# Substitutions in a minibinder for a Pseudoalteromonas Ig domain protein

The target is a putative Ig domain-containing protein from Pseudoalteromonas sp. P1-9, possibly just one domain of it.

Target sequence: TTAVDVNSSYEYLPEIMLGLNAGSELVFSIENKPDWANFDTTTGKLSGTPTTAGTHSNIVITVSDEFVSSSLNAFEIKVNSAT

The starting minibinder has 65 residues: SIREKEYYVKVKDVPAIILISEQEVNGSGLALASVKMKDKKLKKKYKKELKKTANELLEEFKKEN

In silico complex, binder last:
């Protein structure tokens, strides 16, 4: 579970080191992406600046190579109001 | 940290090496597969079978936890 305040920058980058040995090209995907966020399919980076407080649940990032896919555990982003 | 295991298998009677590597990221065990086969044409020809075998080995690898 992660958190960010409204009007504050949020960034999450999974630190994936797999595939370096094989030269594999990795593709990232996401389920339940918050509307305020951008997702980079080449790095798995999730970023943005939320303006509405609330909770974004069941966010799942999946990494795939030529043969298999593997998913991170679901997580959430809690967007806290400034007060 | 990364865990790795090499599997020496035959796919359609063709020898192959499948290397499974796993990394823990935020409590998740993420795993990927690397496939080595002597003949690149056979590797392409049997891609679906190699994918199936790699996924089966991935499940076996996870049971060793």
């Amino acid at each position: 579970t992660t958190a960010v305040d409204v009007n504050s920058s949020y960034e999450y980058l999974p630190e994936i080191m797999l595939g370096l040995n094989a030269g594999s090209e990795l593709v990232f995907s996401i389920e339940n992406k918050p509307d305020w966020a951008n997702f980079d399919t080449t790095t798995g980076k999730l970023s943005g600046t939320p303006t509405t407080a609330g909770t974004h649940s069941n966010i799942v990032i999946t990494v795939s190579d030529e043969f298999v896919s593997s998913s991170l555990n679901a997580f959430e982003i809690k967007v806290n109001s400034a007060t | 940290s990364i865990r790795e295991k090499e599997y020496y298998v035959k796919v359609k009677d063709v020898p192959a090496i499948i290397l499974i590597s796993e990394q823990e990221v935020n409590g998740s065990g993420l795993a990927l597969a690397s496939v080595k086969m002597k003949d690149k044409k056979l590797k392409k020809k049997y891609k679906k079978e190699l994918k199936k075998t790699a996924n089966e080995l991935l499940e076996e690898f996870k049971k060793e936890n």

The site on the target includes Tyr12, the loop from Pro14 to Met17, and the stretch from Val63 to Asn73, which mixes greasy side chains with acidic Asp65 and Glu66. The binder meets it with three strands, a loop and a helix. Every structure and effect here is computed at the modelled interface, not measured. Each mutant is compared with its parent, the best design so far.

## Q23L

Would you expect Q23L to loosen the binder's hold? Yes, the predicted hold is far looser. The binder's Gln23 hydrogen-bonds to the backbone of target Glu15 and Met17 and packs against Ile16 and Met17. Leucine cannot form those bonds, which may be why no reliable pose emerges.

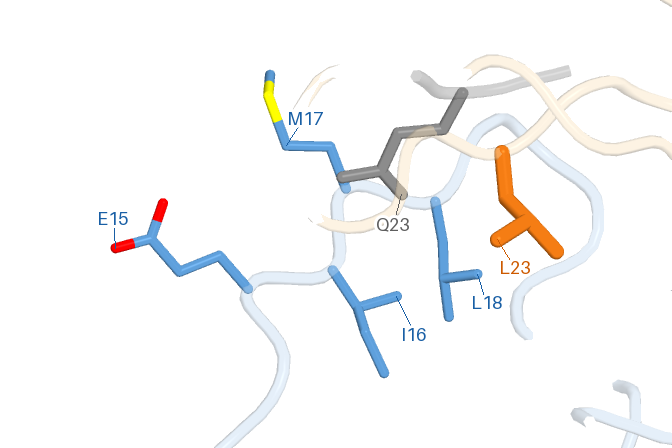
Q23L near target Glu15, Ile16 and Met17, with the old side chain gray, the new one orange and target residues blue. Only one of the repeated predictions is pictured each time, with dashes for its possible hydrogen bonds; the text follows the consensus of the predictions, so the two can differ.

## A31I/L50K

Imagine the parent with A31I/L50K: how would its affinity compare? It is predicted to be far lower. Binder Ala31 makes a backbone hydrogen bond to target Ser70, while binder Leu50 only grazes Phe67. The mutant's placement is uncertain, and neither substitution can be blamed alone.

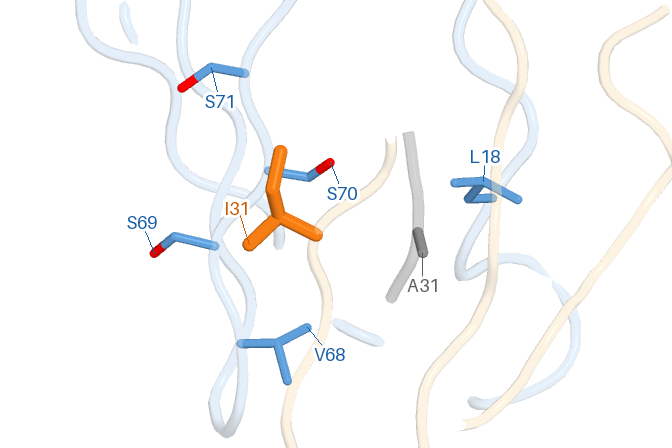
A31I, overlaid on the parent's pose, near target Leu18 and Ser70.

## S28V/L32E

Does binding rise after S28V/L32E? No, predicted binding falls sharply, with no dependable pose. Binder Ser28 hydrogen-bonds to target Asn73, and binder Leu32 rests against Asp65 and Val68. Valine removes the hydroxyl and glutamate brings negative charge toward an aspartate, so either could be responsible.

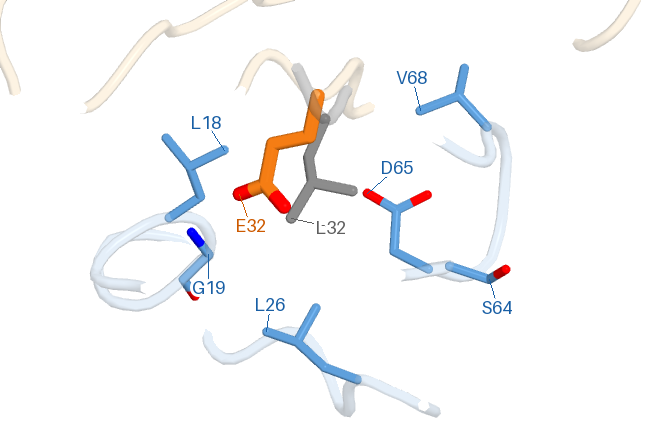
L32E, overlaid on the parent's pose, near target Asp65 and Val68.

## Q23N

Can Q23N out-bind the parent? No, it is predicted to fall far short, and its position is unresolved. Asparagine keeps glutamine's amide but is one carbon shorter. Together with the leucine result, this suggests that binder position 23 needs both polarity and reach to engage the target backbone.

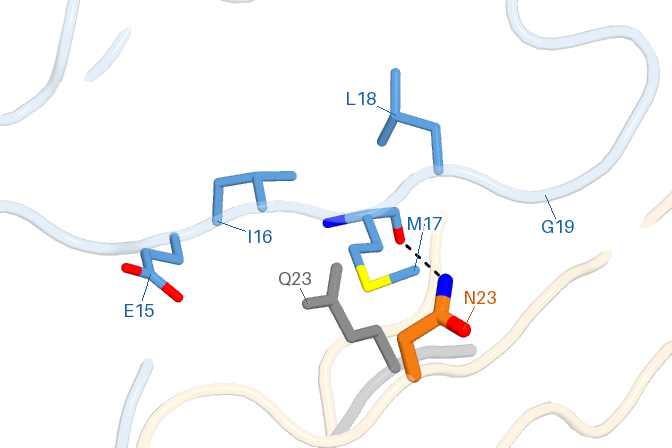
Q23N near target Glu15, Ile16 and Met17.

## L32D/N55M

How does L32D/N55M change affinity? It probably lowers it greatly, and the model finds no convincing arrangement. An acid again replaces binder Leu32 near target Asp65, while methionine cannot reproduce the hydrogen bond from binder Asn55 to the Phe67 backbone. Charge repulsion is plausible, but the pair does not isolate it.

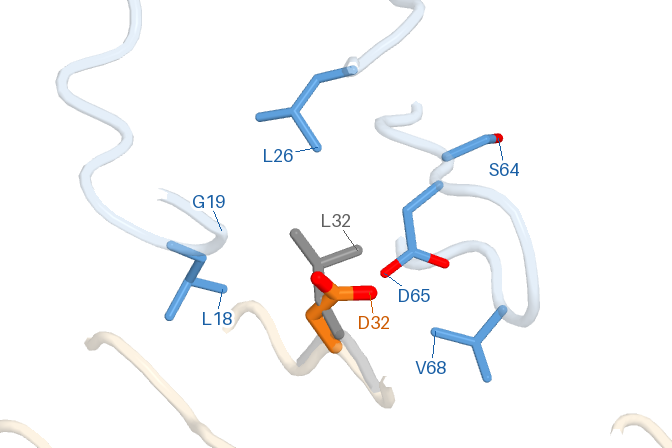
L32D, overlaid on the parent's pose, near target Asp65 and Val68.

## A31Y

Would you expect A31Y to loosen the hold? No, it tightens the predicted hold, and this mutant becomes the parent. Tyr31, on the binder's third strand, keeps alanine's backbone hydrogen bond to target Ser70. There is evidently room for a ring, but the unchanged contact does not explain the gain.

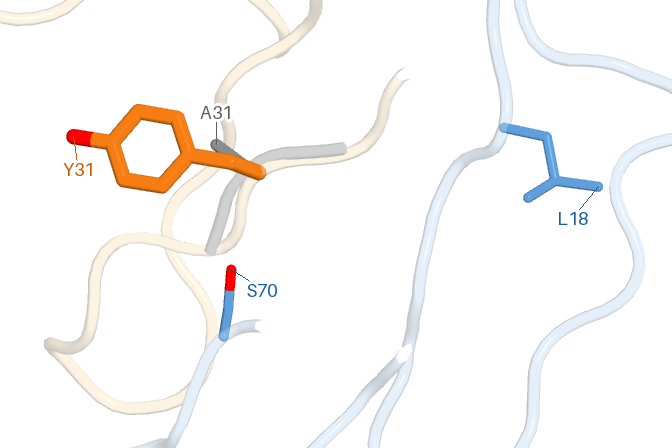
A31Y near target Leu18 and Ser70.

## L19Q

Suppose the new parent carries L19Q: how would affinity compare? It is predicted to be roughly unchanged, so the parent stays. On the binder's second strand, glutamine lies against target Leu20 as leucine does, and binder Leu32 picks up a contact with Asn21. Position 19 seems not to need a hydrophobic side chain.

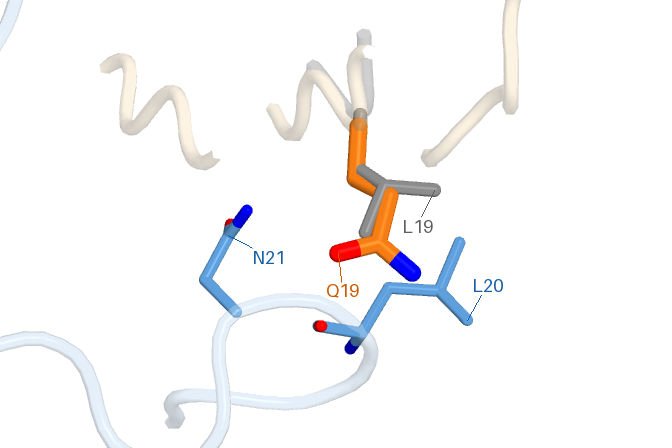
L19Q near target Leu20 and Asn21.

## K51D

Does binding rise after K51D? No, predicted binding drops steeply, and the pose becomes uncertain. Lys51, on the binder's helix, packs against target Phe67. Aspartate lacks lysine's long hydrocarbon stem and adds negative charge near Glu66, either of which could be costly.

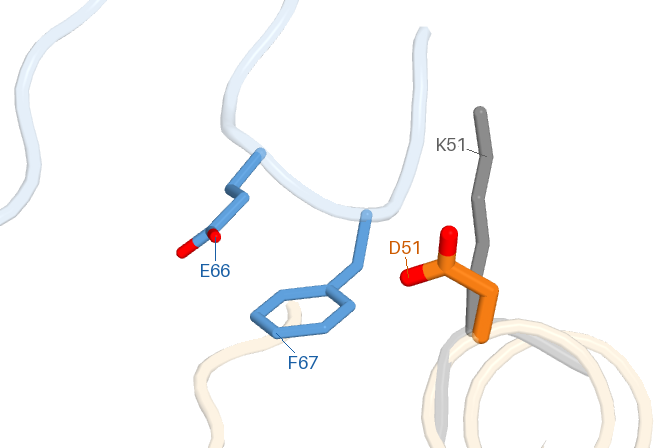
K51D, overlaid on the parent's pose, near target Glu66 and Phe67.

## N55E

Can N55E out-bind the parent? No, the prediction is about a tie, and Asn55 stays. The binder's asparagine hydrogen-bonds to the backbone of target Phe67, whereas glutamate only brushes that residue. The bond appears dispensable, which casts more suspicion on Asp32 in the earlier L32D/N55M mutant.

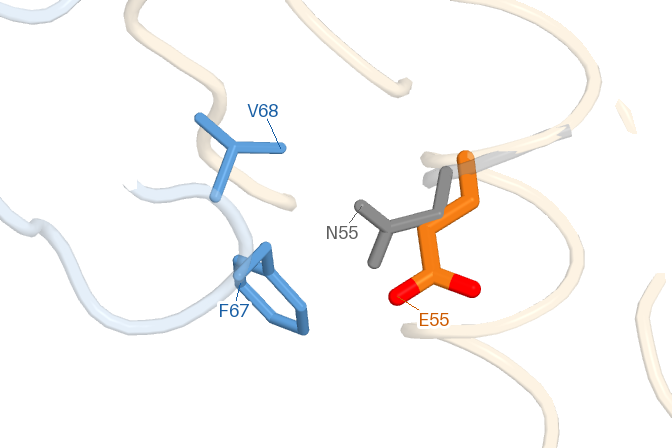
N55E near target Phe67 and Val68.

## L19N

How does L19N change affinity? It probably raises it, and the substitution joins Tyr31 in the parent. Binder Asn19 keeps the packing against target Leu20 and adds a hydrogen bond to its backbone. Glutamine makes no such bond, so the shorter side chain may place its amide better.

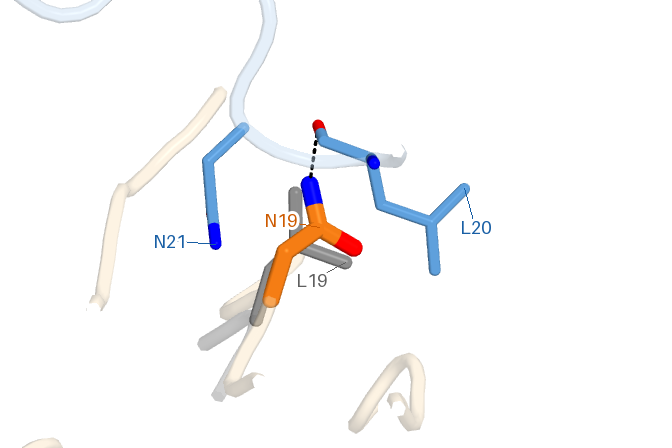
L19N near target Leu20 and Asn21.

## E6Q/L30F

Would you expect E6Q/L30F to loosen the hold? Yes, the modelled hold is much looser. Binder position 6 touches target Leu20 either way. Phe30 keeps leucine's contacts with target Ile16 and Val63 and reaches Ser70 and Leu72. Other packing appears too, but binder Gly27 loses its backbone bond to Asn73, and binder Ala54 leaves Phe67. The ring may nudge the binder out of alignment, though Gln6 could contribute.

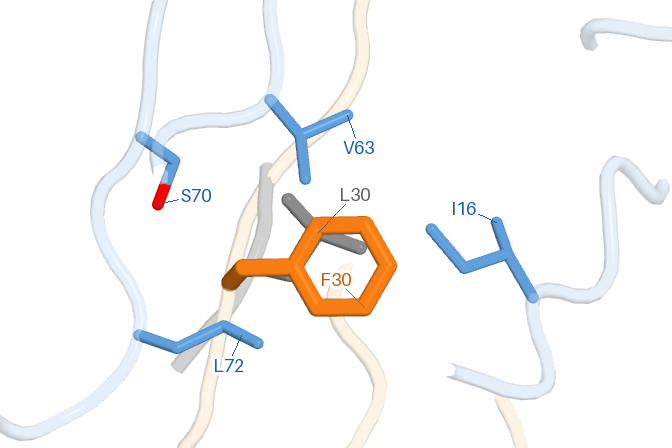
L30F near target Ile16, Val63, Ser70 and Leu72.

## E4D/Q23W

Picture the parent with E4D/Q23W: how would affinity compare? It is predicted to be far lower. Binder Glu4 touches target Gly19 and Leu20 and bonds to the Leu20 backbone, while the shorter aspartate makes no lasting contact. Binder Trp23 gives up glutamine's packing on Ile16 and Met17 and its bond to the Met17 backbone, touching Leu20 instead as the binder shifts. This fits a need for Gln23, although both substitutions lose contacts.

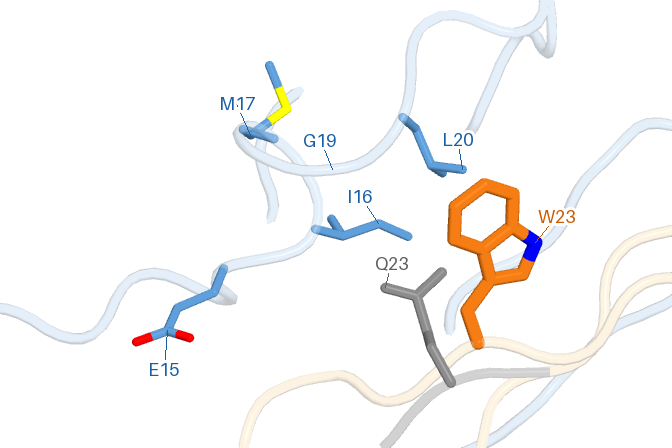
Q23W near target Ile16, Met17 and Leu20.

## N26D/L32F

Does binding rise after N26D/L32F? Yes, predicted binding rises, and both substitutions are carried forward. In the binder's loop, Asp26 hydrogen-bonds to and packs against target Tyr12, as asparagine does. Binder Leu32 only skims its neighbours in the parent, whereas Phe32 settles against target Ile16, Leu26 and Val63. Binder Val25 gains contact with Pro14, and Leu30 with Ser70 and Ser71, while Glu4 lets go of the target. Better filling of the hydrophobic patch is a likely explanation, though the substitutions are not separated.

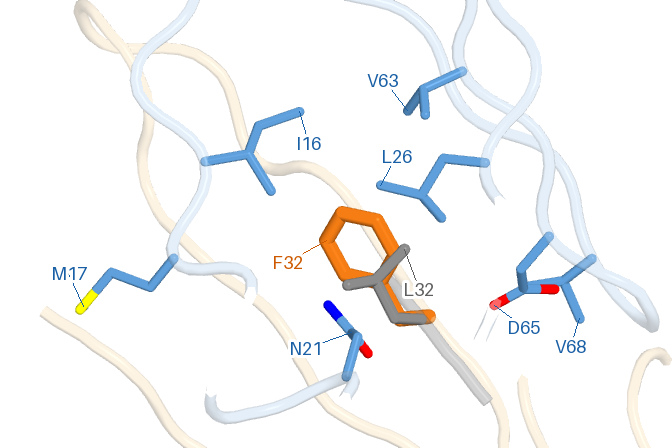
L32F near target Ile16, Leu26 and Val63.

## A33G/K47E

Can A33G/K47E out-bind this parent? No, it falls far short in the prediction. Binder Gly33 keeps the backbone bond to target Asp65 but loses alanine's packing on Val68. Binder Glu47 replaces a salt bridge to target Glu66 with a close approach of like charges. Binder Lys43 forms a new bridge to Glu66, apparently too little to compensate.

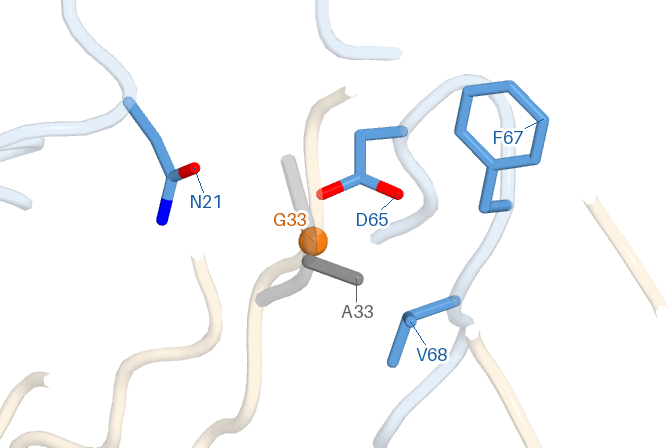
A33G near target Asp65 and Val68.

## Y31F/F32L

How does Y31F/F32L change affinity? It probably lowers it. Binder Phe31 keeps the backbone bond to target Ser70 but loses the packing that Tyr31 makes there in this parent. Binder Leu32 touches target Leu18 instead of Ile16, Leu26 and Val63. Binder Leu30 also loses Ser70, Ser71 and Leu72, while Glu4 regains its contacts. This supports a role for Phe32, although the missing tyrosine hydroxyl may also matter.

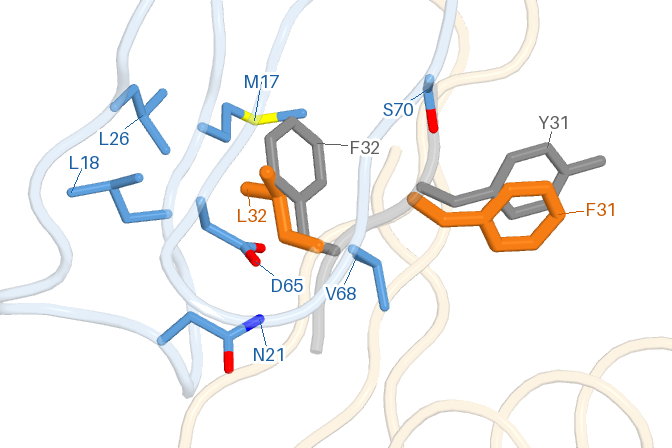
Y31F/F32L near target Leu18, Leu26 and Ser70.

## D26V/S28L

Would you expect D26V/S28L to loosen the hold? Yes, the predicted loss is large, with no trustworthy pose. Binder Asp26 hydrogen-bonds to target Tyr12, and binder Ser28 to Asn73. Neither hydrophobic replacement can make those side-chain bonds, suggesting that this turn relies on at least one of its polar anchors.

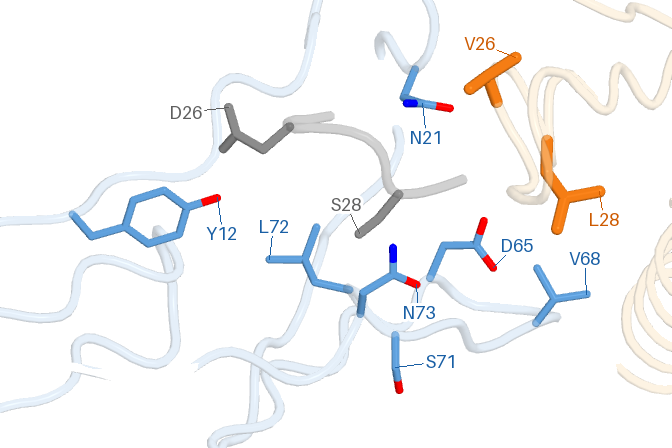
D26V/S28L, overlaid on the parent's pose, near target Tyr12, Leu72 and Asn73.

## What this target wants from a binder

The best design carries L19N/N26D/A31Y/L32F and is predicted to bind far better than the start, with a confidently modelled interface.

Final sequence: SIREKEYYVKVKDVPAIINISEQEVDGSGLYFASVKMKDKKLKKKYKKELKKTANELLEEFKKEN

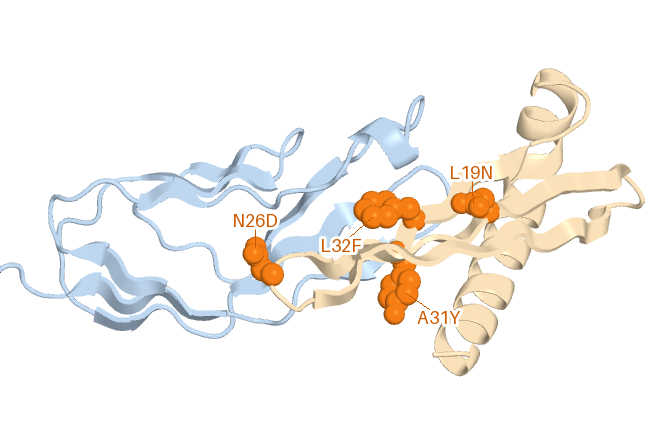
The final complex, with the target pale blue, the binder pale orange and side chains that differ from the start as orange spheres.

The predictions favor a binder strand that makes backbone hydrogen bonds to target Ser70 and Asp65 through positions 31 and 33. Along it, they favor tyrosine at 31, with Leu30 and Phe32 covering target Ile16 and Val63 and Ala33 against Val68.

Around this core, they favor polar groups of the right reach on the binder: Gln23 for the Met17 backbone, Asp26 or Asn26 for Tyr12, and Ser28 for Asn73. Asn19 also helps, though its Leu20 contact does not persist in the final model. On the binder's helix, Lys47 pairs with Glu66 and Lys51 lies against Phe67, while position 55 tolerates glutamate.

The predictions disfavor replacing Gln23 or putting aspartate at 51. On the less certain evidence of paired substitutions, they also disfavor acids at 32 and 47, hydrophobic residues at 26 and 28, phenylalanine at 30 and glycine at 33.